# Redesigning a nanobody against a clostridial DUF4351 protein

The starting design is a nanobody (VHH) modelled against a largely helical surface of a DUF4351 domain-containing protein from Clostridia. Every structure and binding effect described here is computed, not measured.

Target: MVEYDGDKRYEAIKYKIENDIPLDNKDIMDLIFLPLMKNKWGEDEAARKVLELAEEIKDEEMQSIVIASVLGLADKYVRKEYIDRLKEVVRMTRIGAALIEEGRIEGRIEGRIRKAQESILDAIKAKFETIPDDLKDKIASINDEKKLDSLLVAVIKSDSLDEVYKKI

Starting nanobody: QVQLQESGGGLVQAGGSLRLSCAASGSSISRYIMGWYRQAPGKLRELVAAIGRGGSTNYADSVKGRFTISRDNAKNTVYLQMNSLKAEDTAVYYCNALRLSADDFENYWGQGTQVTVSS

Predicted structure:
């Protein structure tokens, strides 16, 4: 049976993981490139096997670099229908679940900021009956909730758009 | 939604240095794993250096000790300092931004910048 370089590196890295031996930089880089090395599985299956093995990496930042980099290369070289299956495998891992929760938190923060911006624009329109495009852009660039909250109060107290511009 | 623009490539003599820059726009790179890849004619694109969201770095053995990846999230830019350049470093260098999100896998590539190392 032919023993390819990808097969050798997979087994060596798997051995280290199973025996709690730390991976070095070469191991990490070989894991990332492994689906494109000569191997007995082909690119599609090798990517899946590497992603499953990477789940066992304990260092979370190192794990995320491996998983993301494998997917990044796979997205370029692996068939599209297979990459969707790989993405699903990753979503079911602990790192995928952590990244999903992180994205949910970010989305909630972004939603609060967008609603605060909309409230300011609504107040300006209600009070001054116009919203200059440059003022929309300035407000849309504010991502600090506390500043947006105080700006809403400032709009309520302002007698002119010039006063609103000064508070930005 | 990230656009990546590489710069800093060119022709350089062996032993020389270059600094590649990758300017990102559209979104902050702070949540992305950033990388530099290279592709010589007739070869597969290979990872040269990666830098994680927390700043951890990994390098191809062929460039370790000579190349340094860094990120400046405030400037939305990633760098590759390339020292002691060799002929085998000749390639198109690509910037890459990767992020796993709840809805998808985000994978963005720049257009590439040519690095040519002459003897």
């Amino acid at each position: 049976m032919v023993e390819y370089d990808g097969d050798k590196r997979y087994e060596a890295i798997k051995y280290k993981i199973e025996n709690d031996i730390p991976l070095d930089n070469k191991d990490i880089m070989d894991l990332i490139f492994l689906p494109l090395m000569k191997n007995k599985w082909g690119e599609d299956e090798a990517a899946r096997k590497v992603l499953e093995l990477a789940e066992e990496i304990k260092d979370e930042e190192m794990q995320s670099i491996v998983i993301a980099s494998v997917l990044g290369l796979a997205d370029k070289y692996v068939r599209k229908e297979y990459i969707d299956r790989l993405k699903e495998v990753v979503r079911m891992t602990r790192i995928g679940a952590a990244l999903i929760e992180e994205g949910r938190i970010e989305g909630r923060i972004e939603g609060r900021i967008r609603k605060a911006q909309e409230s300011i624009l609504d107040a300006i329109k209600a009070k001054f009956e116009t919203i200059p495009d440059d003022l929309k852009d300035k407000i849309a660039s504010i991502n600090d909730e506390k500043k947006l909250d105080s700006l809403l109060v400032a709009v309520i107290k302002s007698d002119s758009l010039d006063e609103v511009y000064k508070k930005i | 939604q990230v656009q990546l623009q590489e710069s800093g490539g060119g022709l350089v003599q062996a032993g020389g240095s270059l600094r590649l820059s990758c300017a990102a726009s559209g979104s902050s790179i702070s949540r992305y794993i950033m990388g530099w890849y290279r592709q010589a004619p007739g070869k597969l694109r290979e990872l040269v250096a990666a830098i994680g969201r927390g700043g951890s770095t990994n390098y191809a053995d062929s460039v370790k000790g000579r190349f340094t990846i860094s990120r400046d999230n405030a400037k939305n830019t990633v760098y590759l300092q390339m020292n002691s350049l060799k002929a085998e470093d000749t390639a198109v260098y690509y910037c890459n931004a990767l992020r796993l999100s709840a809805d998808d896998f985000e994978n963005y590539w720049g257009q590439g910048t040519q690095v040519t190392v002459s003897s």

Numbering is sequential along each chain. The binder's CDR2 loop hydrogen-bonds to target Glu61, while CDR1 and CDR3 lie along helices bearing target Ala68, Leu71 and Leu99. Its framework also takes part, with Leu47 against target Met29 and Ile32. Each mutant alters the binder and is compared with the baseline, the best design so far.

## Serine in place of Gly52 and Gly54

In CDR2, Gly52 grazes target Glu61 and Ile65, and the Gly54 backbone bonds to Glu61. How does this mutant compare with the baseline?

Result: It probably underperforms, and the baseline stays. No reliable pose emerges. The turn may need glycine's small size or flexibility, though either change could be responsible.

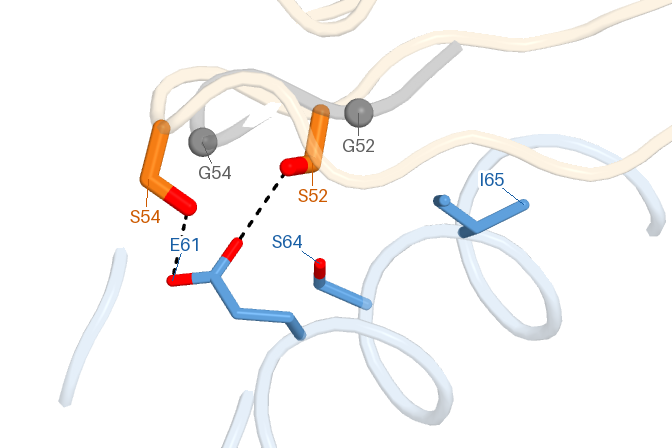
Serines 52 and 54 near target Glu61, Ser64 and Ile65, with old side chains gray, new ones orange and target residues blue. Dashes in these pictures mark polar contacts in a single prediction; a bond that most other predictions lack is treated as absent in the text.

## Alanine in place of Ser56, isoleucine in place of Leu100, leucine in place of Asp103

Ser56 hydrogen-bonds to target Glu61. In CDR3, Leu100 meets target Val90 and Leu99, and Asp103 brushes target Arg91. Do these changes raise, lower or preserve binding?

Result: They raise predicted binding, giving a new baseline. Ala56 keeps the backbone bond, so the hydroxyl seems dispensable. Ile100 rests on target Leu99 and Ile100, and Leu103 finds no lasting partner. The contacts leave the gain unexplained.

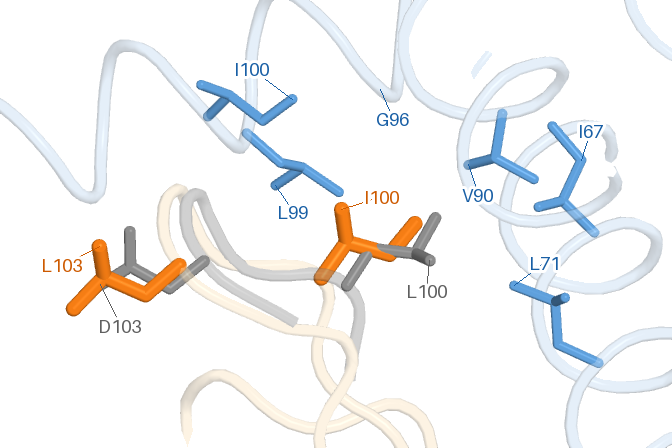
Binder Ile100 and Leu103, with target Val90, Leu99 and Ile100.

## Leucine in place of Asn58, threonine in place of Ala102

CDR2's Asn58 bonds to target Asn25 beside Ile28 and Met62. CDR3's Ala102 skims target Ile100 and Arg104. What do these changes do to binding?

Result: They greatly strengthen modelled binding, and both join the baseline. Leu58 nestles among target Ile28, Met29, Met62 and Ile65, while Thr102 presses on target Ile100 and Arg104. Covering that hydrophobic patch plausibly outweighs the lost hydrogen bond, though threonine may contribute.

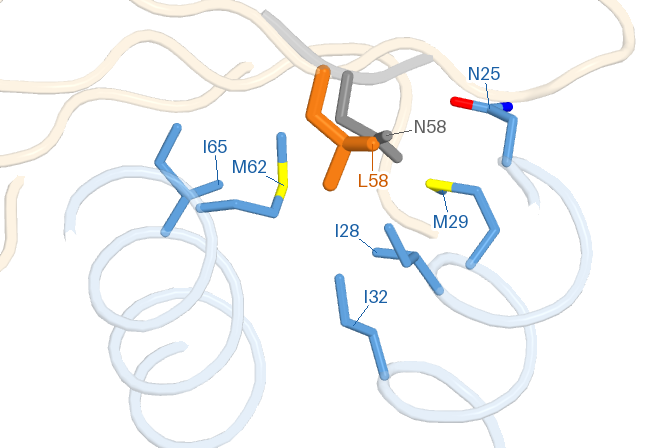
Leucine in place of Asn58 among target Ile28, Met29, Met62 and Ile65.

## Phenylalanine in place of Ala56 and Asp104

Ala56 lies against target Glu61, and CDR3's Asp104 forms a salt bridge with target Lys87. Does this mutant make the association less stable?

Result: Yes, it is predicted to be much less stable, so the baseline stands. Phe56 reaches target Met62 and Ile65 while Leu58 loses them, suggesting competition for space. Phe104 gives up the salt bridge and finds no steady replacement.

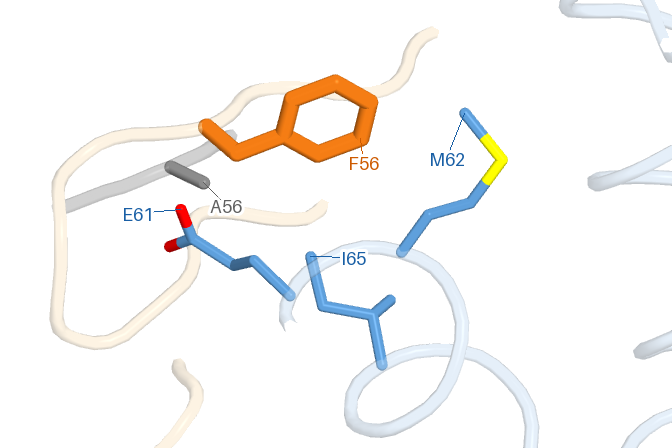
Phenylalanine in place of Ala56 beside target Glu61, Met62 and Ile65.

## Isoleucine in place of Leu58, phenylalanine in place of Leu98, tyrosine in place of Phe105

Leu58 covers its hydrophobic patch. In CDR3, Leu98 meets target Ala68 and Leu71, and Phe105 meets target Leu71, Ile83 and Lys87. True or false: these changes cost binding?

Result: False; predicted binding is retained, and the baseline is unchanged. Ile58 and Phe98 keep the same partners, as befits conservative changes. Tyr105 bonds to target Asp75 but leaves Ile83, perhaps an even trade.

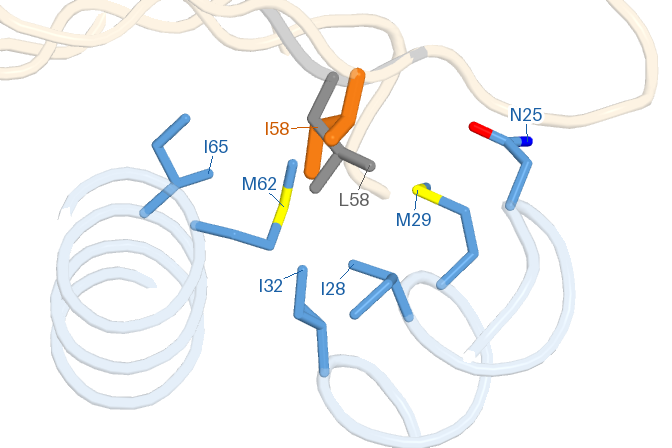
Isoleucine in place of Leu58 among target Ile28, Met29, Met62 and Ile65.

## Valine in place of Ile100, tyrosine in place of Asn107

Binder Ile100 now touches target Leu71, Val90 and Leu99. CDR3's Asn107 only grazes target Leu71, Gly72 and Asp75. Do these changes reduce affinity?

Result: No, computed affinity stays about level, and neither is kept. Val100 rests on target Leu99 and Ile100, and Tyr107 on target Leu71, Asp75 and Lys87. Binder contacts at Thr102 and Leu103 slip, possibly offsetting the added packing.

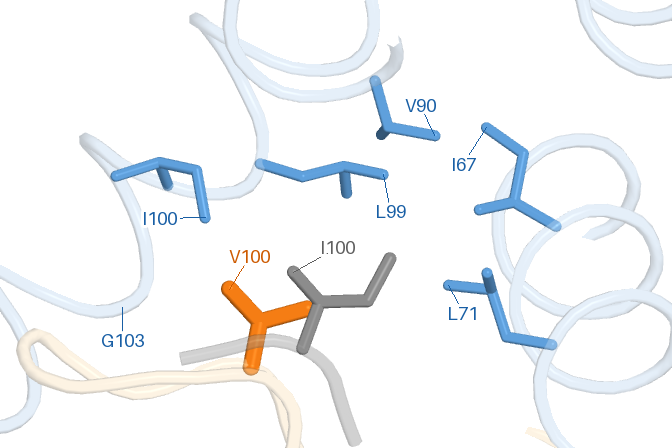
Valine in place of binder Ile100 near target Leu71, Val90, Leu99 and Ile100.

## Phenylalanine in place of Ala50, tryptophan in place of Leu98

CDR2's Ala50 sits lightly against target Ile65 and Ser69, and Leu98 against target Ala68 and Leu71. How does this mutant measure up?

Result: It probably falls far below the baseline, which remains. No trustworthy pose is found. One or both large rings may hold the binder off the helix.

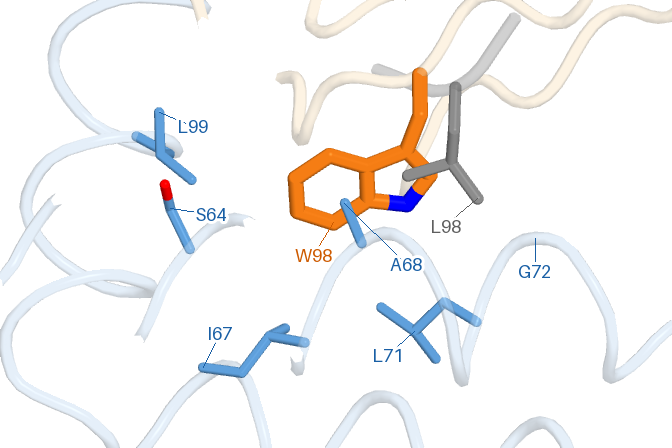
Tryptophan in place of Leu98 near target Ala68, Leu71 and Gly72.

## Serine in place of Asp104, arginine in place of Asn107

Asp104 pairs with target Lys87, while Asn107 hovers near target Asp75. Does binding rise, fall or hold?

Result: Predicted binding falls, and both changes are dropped. Arg107 forms a salt bridge with target Asp75 but also approaches positive Lys87, which Ser104 hardly touches. That lysine probably dislikes trading a nearby negative charge for a positive one.

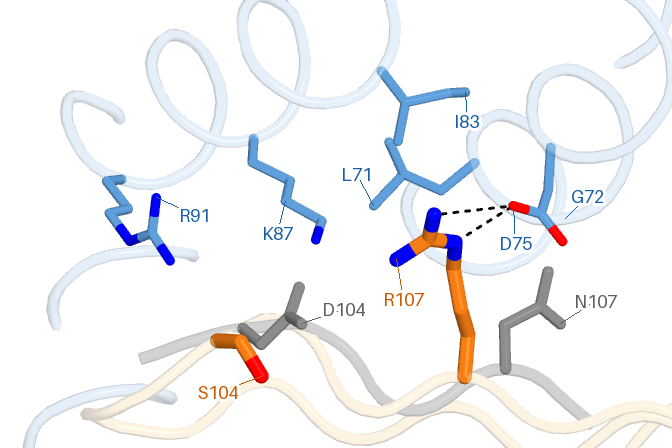
Ser104 and Arg107 near target Asp75 and Lys87.

## Phenylalanine in place of Leu98, proline in place of Asn107

Leu98 lies on target Ala68 and Leu71, and Asn107 is only loosely engaged near target Asp75. What happens to binding?

Result: It is expected to strengthen, and this mutant becomes the baseline. Phe98 keeps leucine's partners and Pro107 leans on target Asp75. Target Lys87 loses its bridge to Asp104 but bonds to the Phe105 backbone. Proline may help shape the loop, although neither change is tested alone.

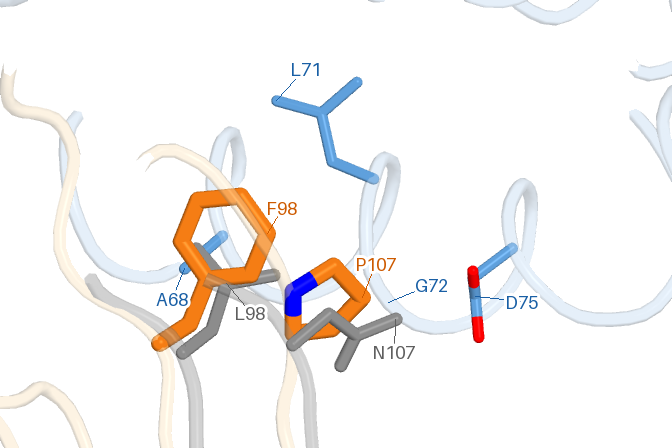
Phe98 and Pro107 beside target Ala68, Leu71, Gly72 and Asp75.

## Isoleucine in place of Gly52, leucine in place of Phe98, tyrosine in place of Thr102

Gly52 skims target Glu61 and Ile65, Phe98 covers target Ala68 and Leu71, and Thr102 touches target Ile100. Is the association less stable after these changes?

Result: Yes, far less in the model, so none carries forward. Ile52 presses on target Glu61 and Ile65, Leu98 keeps the same partners, and Tyr102 adds target Arg104. Yet binder Ile33 leaves target Ile65, and Arg31 loses its bridge to target Glu106. Bulk at 52 may wedge CDR1 away.

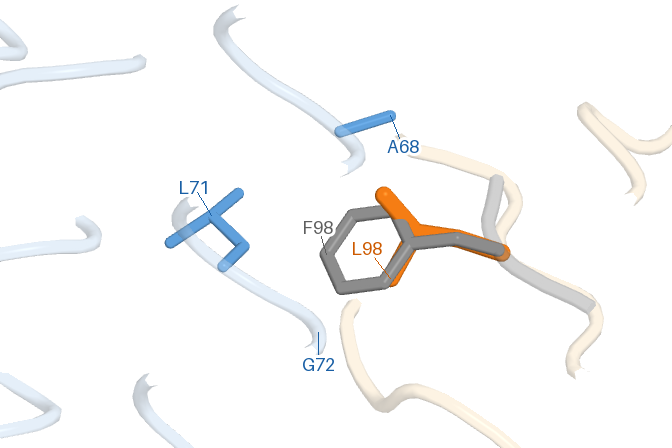
Leucine in place of Phe98 beside target Ala68, Leu71 and Gly72.

## Valine in place of Ile33, arginine in place of Ala50, glycine in place of Ala56

CDR1's Ile33 rests on target Ser64, Ile65 and Ala68. Ala50 grazes target Ile65 and Ser69, and Ala56 meets target Glu61. True or false: this mutant sacrifices binding?

Result: True, much predicted binding is lost, and the baseline holds. The pose is too uncertain to read. A long, charged arginine in alanine's small space is a likely culprit, though the other changes may share the blame.

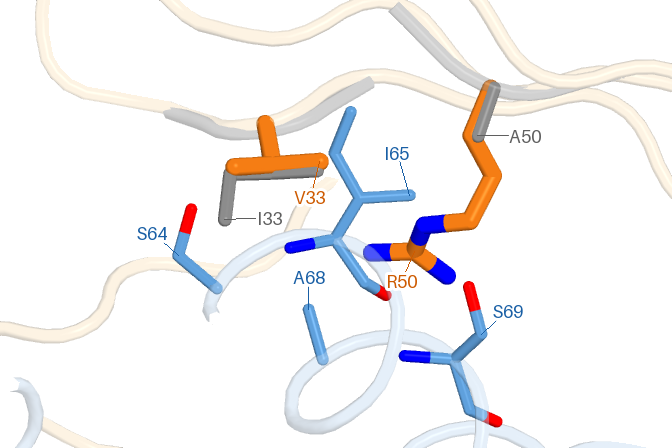
Val33 and Arg50 laid onto the earlier design's pose near target Ser64, Ile65, Ala68 and Ser69.

## Histidine in place of Arg53, tyrosine in place of Ile100

CDR2's Arg53 pairs with target Glu102 and bonds through its backbone to Glu61. Binder Ile100 meets target Leu99 and Ile100. Does this mutant reduce affinity?

Result: No, predicted affinity is much the same, and the baseline stays. His53 loses both bonds, while Tyr100 spreads onto target Ser64, Ile67 and Gly96. The extra packing may repay the loss, or both changes may matter little.

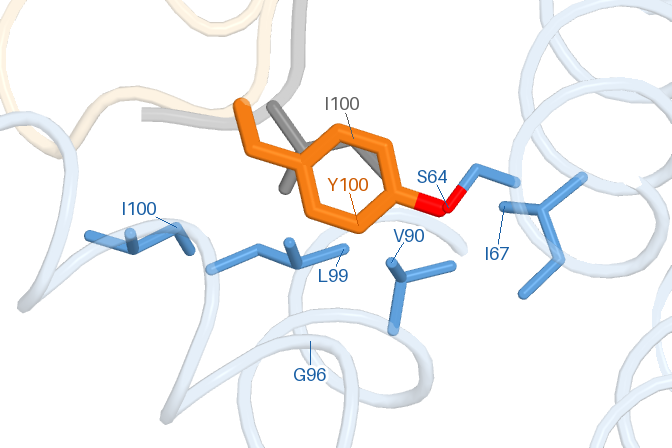
Tyrosine in place of binder Ile100 among target Ser64, Ile67, Gly96, Leu99 and Ile100.

## Asparagine in place of Leu58, leucine in place of Ile100

Leu58 covers target Ile28, Met29, Met62 and Ile65, and binder Ile100 lies by target Leu99. How does restoring the starting residues compare with the baseline?

Result: It probably performs far worse and is discarded. Asn58 regains target Asn25 but keeps only Ile28 of the patch. Leu100 still packs, against target Ser64, Ile67, Ala68 and Leu99, which points to position 58 as the likelier cause.

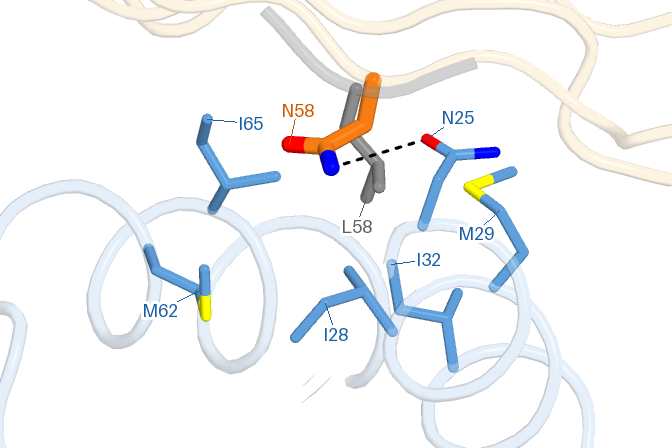
Asparagine in place of Leu58 near target Asn25, Ile28, Met29, Met62 and Ile65.

## Alanine in place of Ile33, aspartate in place of Pro107

Ile33 spans target Ser64, Ile65 and Ala68, and Pro107 leans on target Asp75. Do these changes raise, lower or preserve binding?

Result: They lower computed binding sharply, and neither is adopted. Ala33 scarcely reaches target Ala68, and Asp107 sits near the like charge of Asp75. Binder Phe105 and Glu106 also lose their bonds to target Lys87. Lost packing and repulsion could both contribute.

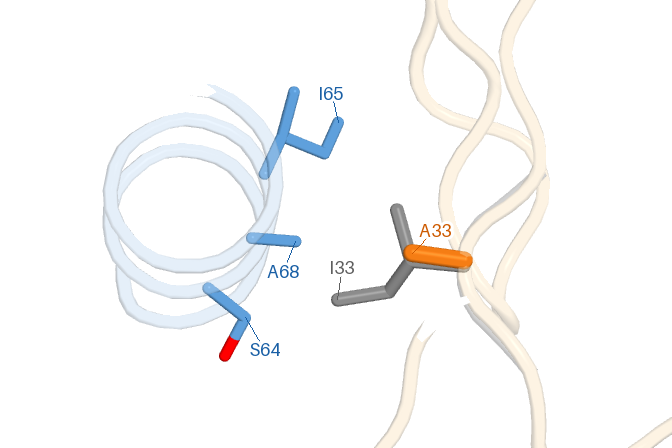
Alanine in place of Ile33 beside target Ser64, Ile65 and Ala68.

## Methionine in place of Ile33, lysine in place of Arg53, leucine in place of Gly55

Ile33 touches target Ser64, Ile65 and Ala68, Arg53 pairs with target Glu102, and the Gly55 backbone bonds to target Glu61. What does this mutant do to binding?

Result: It weakens predicted binding, leaving the baseline in place. Lys53 pairs with target Glu102 and Glu106, and Leu55 keeps the backbone bond. Met33, however, misses target Ile65. That gap, or strain from replacing a turn glycine, may explain the decline.

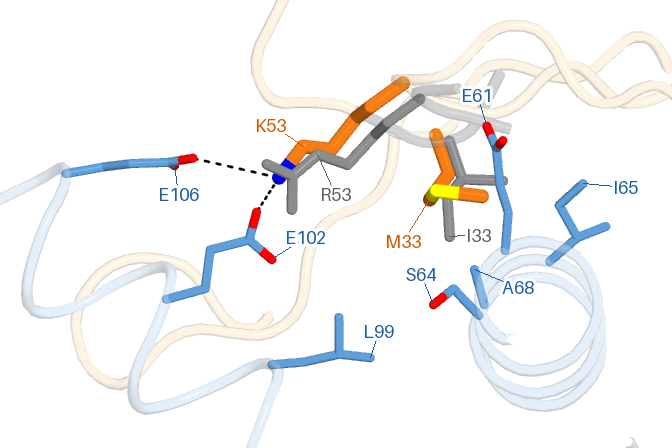
Met33 and Lys53 near target Ile65, Ala68, Glu102 and Glu106.

## Valine in place of Gly52, serine in place of Leu58

Gly52 lies close to target Glu61 and Ile65, and Leu58 covers the patch around target Met29 and Met62. Does this mutant destabilize the association?

Result: Yes, severely according to the prediction, and the baseline stands. No dependable pose appears. Valine may crowd the turn, while serine is probably too small and polar for the patch.

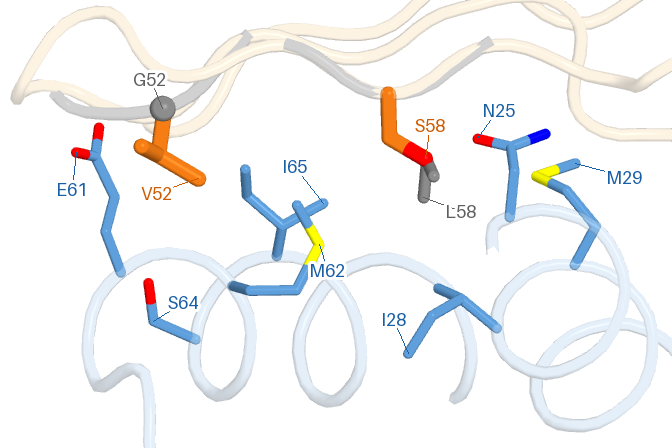
Val52 and Ser58 laid onto the earlier design's pose near target Met29, Glu61, Met62 and Ile65.

## The best design and what the target wants

The best design carries Ala56, Leu58, Phe98, Ile100, Thr102, Leu103 and Pro107. It has a confidently modelled interface and is predicted to bind far better than the start.

Final nanobody: QVQLQESGGGLVQAGGSLRLSCAASGSSISRYIMGWYRQAPGKLRELVAAIGRGGATLYADSVKGRFTISRDNAKNTVYLQMNSLKAEDTAVYYCNAFRISTLDFEPYWGQGTQVTVSS

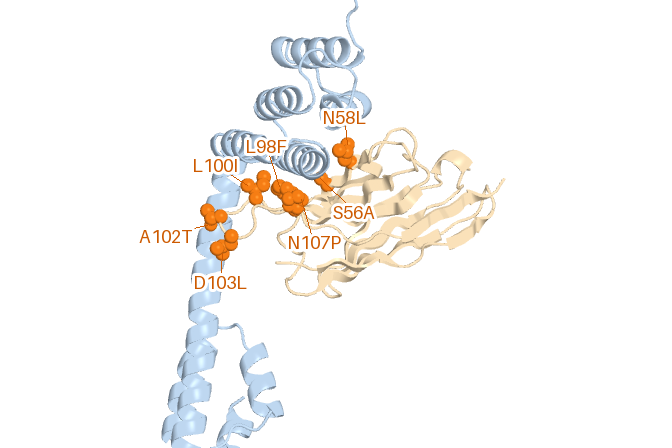
The whole final complex, with the target pale blue, the binder pale orange and side chains that differ from the start as orange spheres.

The changes come in groups, so lessons about single positions are inferences. Most clearly, the predictions favor leucine or isoleucine at binder position 58, covering target Ile28, Met29, Met62 and Ile65. They also favor isoleucine at 33 and small residues at 50, 52 and 56, with glycines 54 and 55 retained so the CDR2 backbone can bond to target Glu61.

In CDR3, they favor phenylalanine or leucine at 98 over target Ala68 and Leu71, proline at 107 beside target Asp75, and an acidic residue near target Lys87, supplied in the best design by Glu106. Position 100 appears to accept varied hydrophobic side chains against target Leu99.

The predictions argue against bulk at 50, 52 or 56, polar residues at 58, a shortened side chain at 33 and either charge at 107.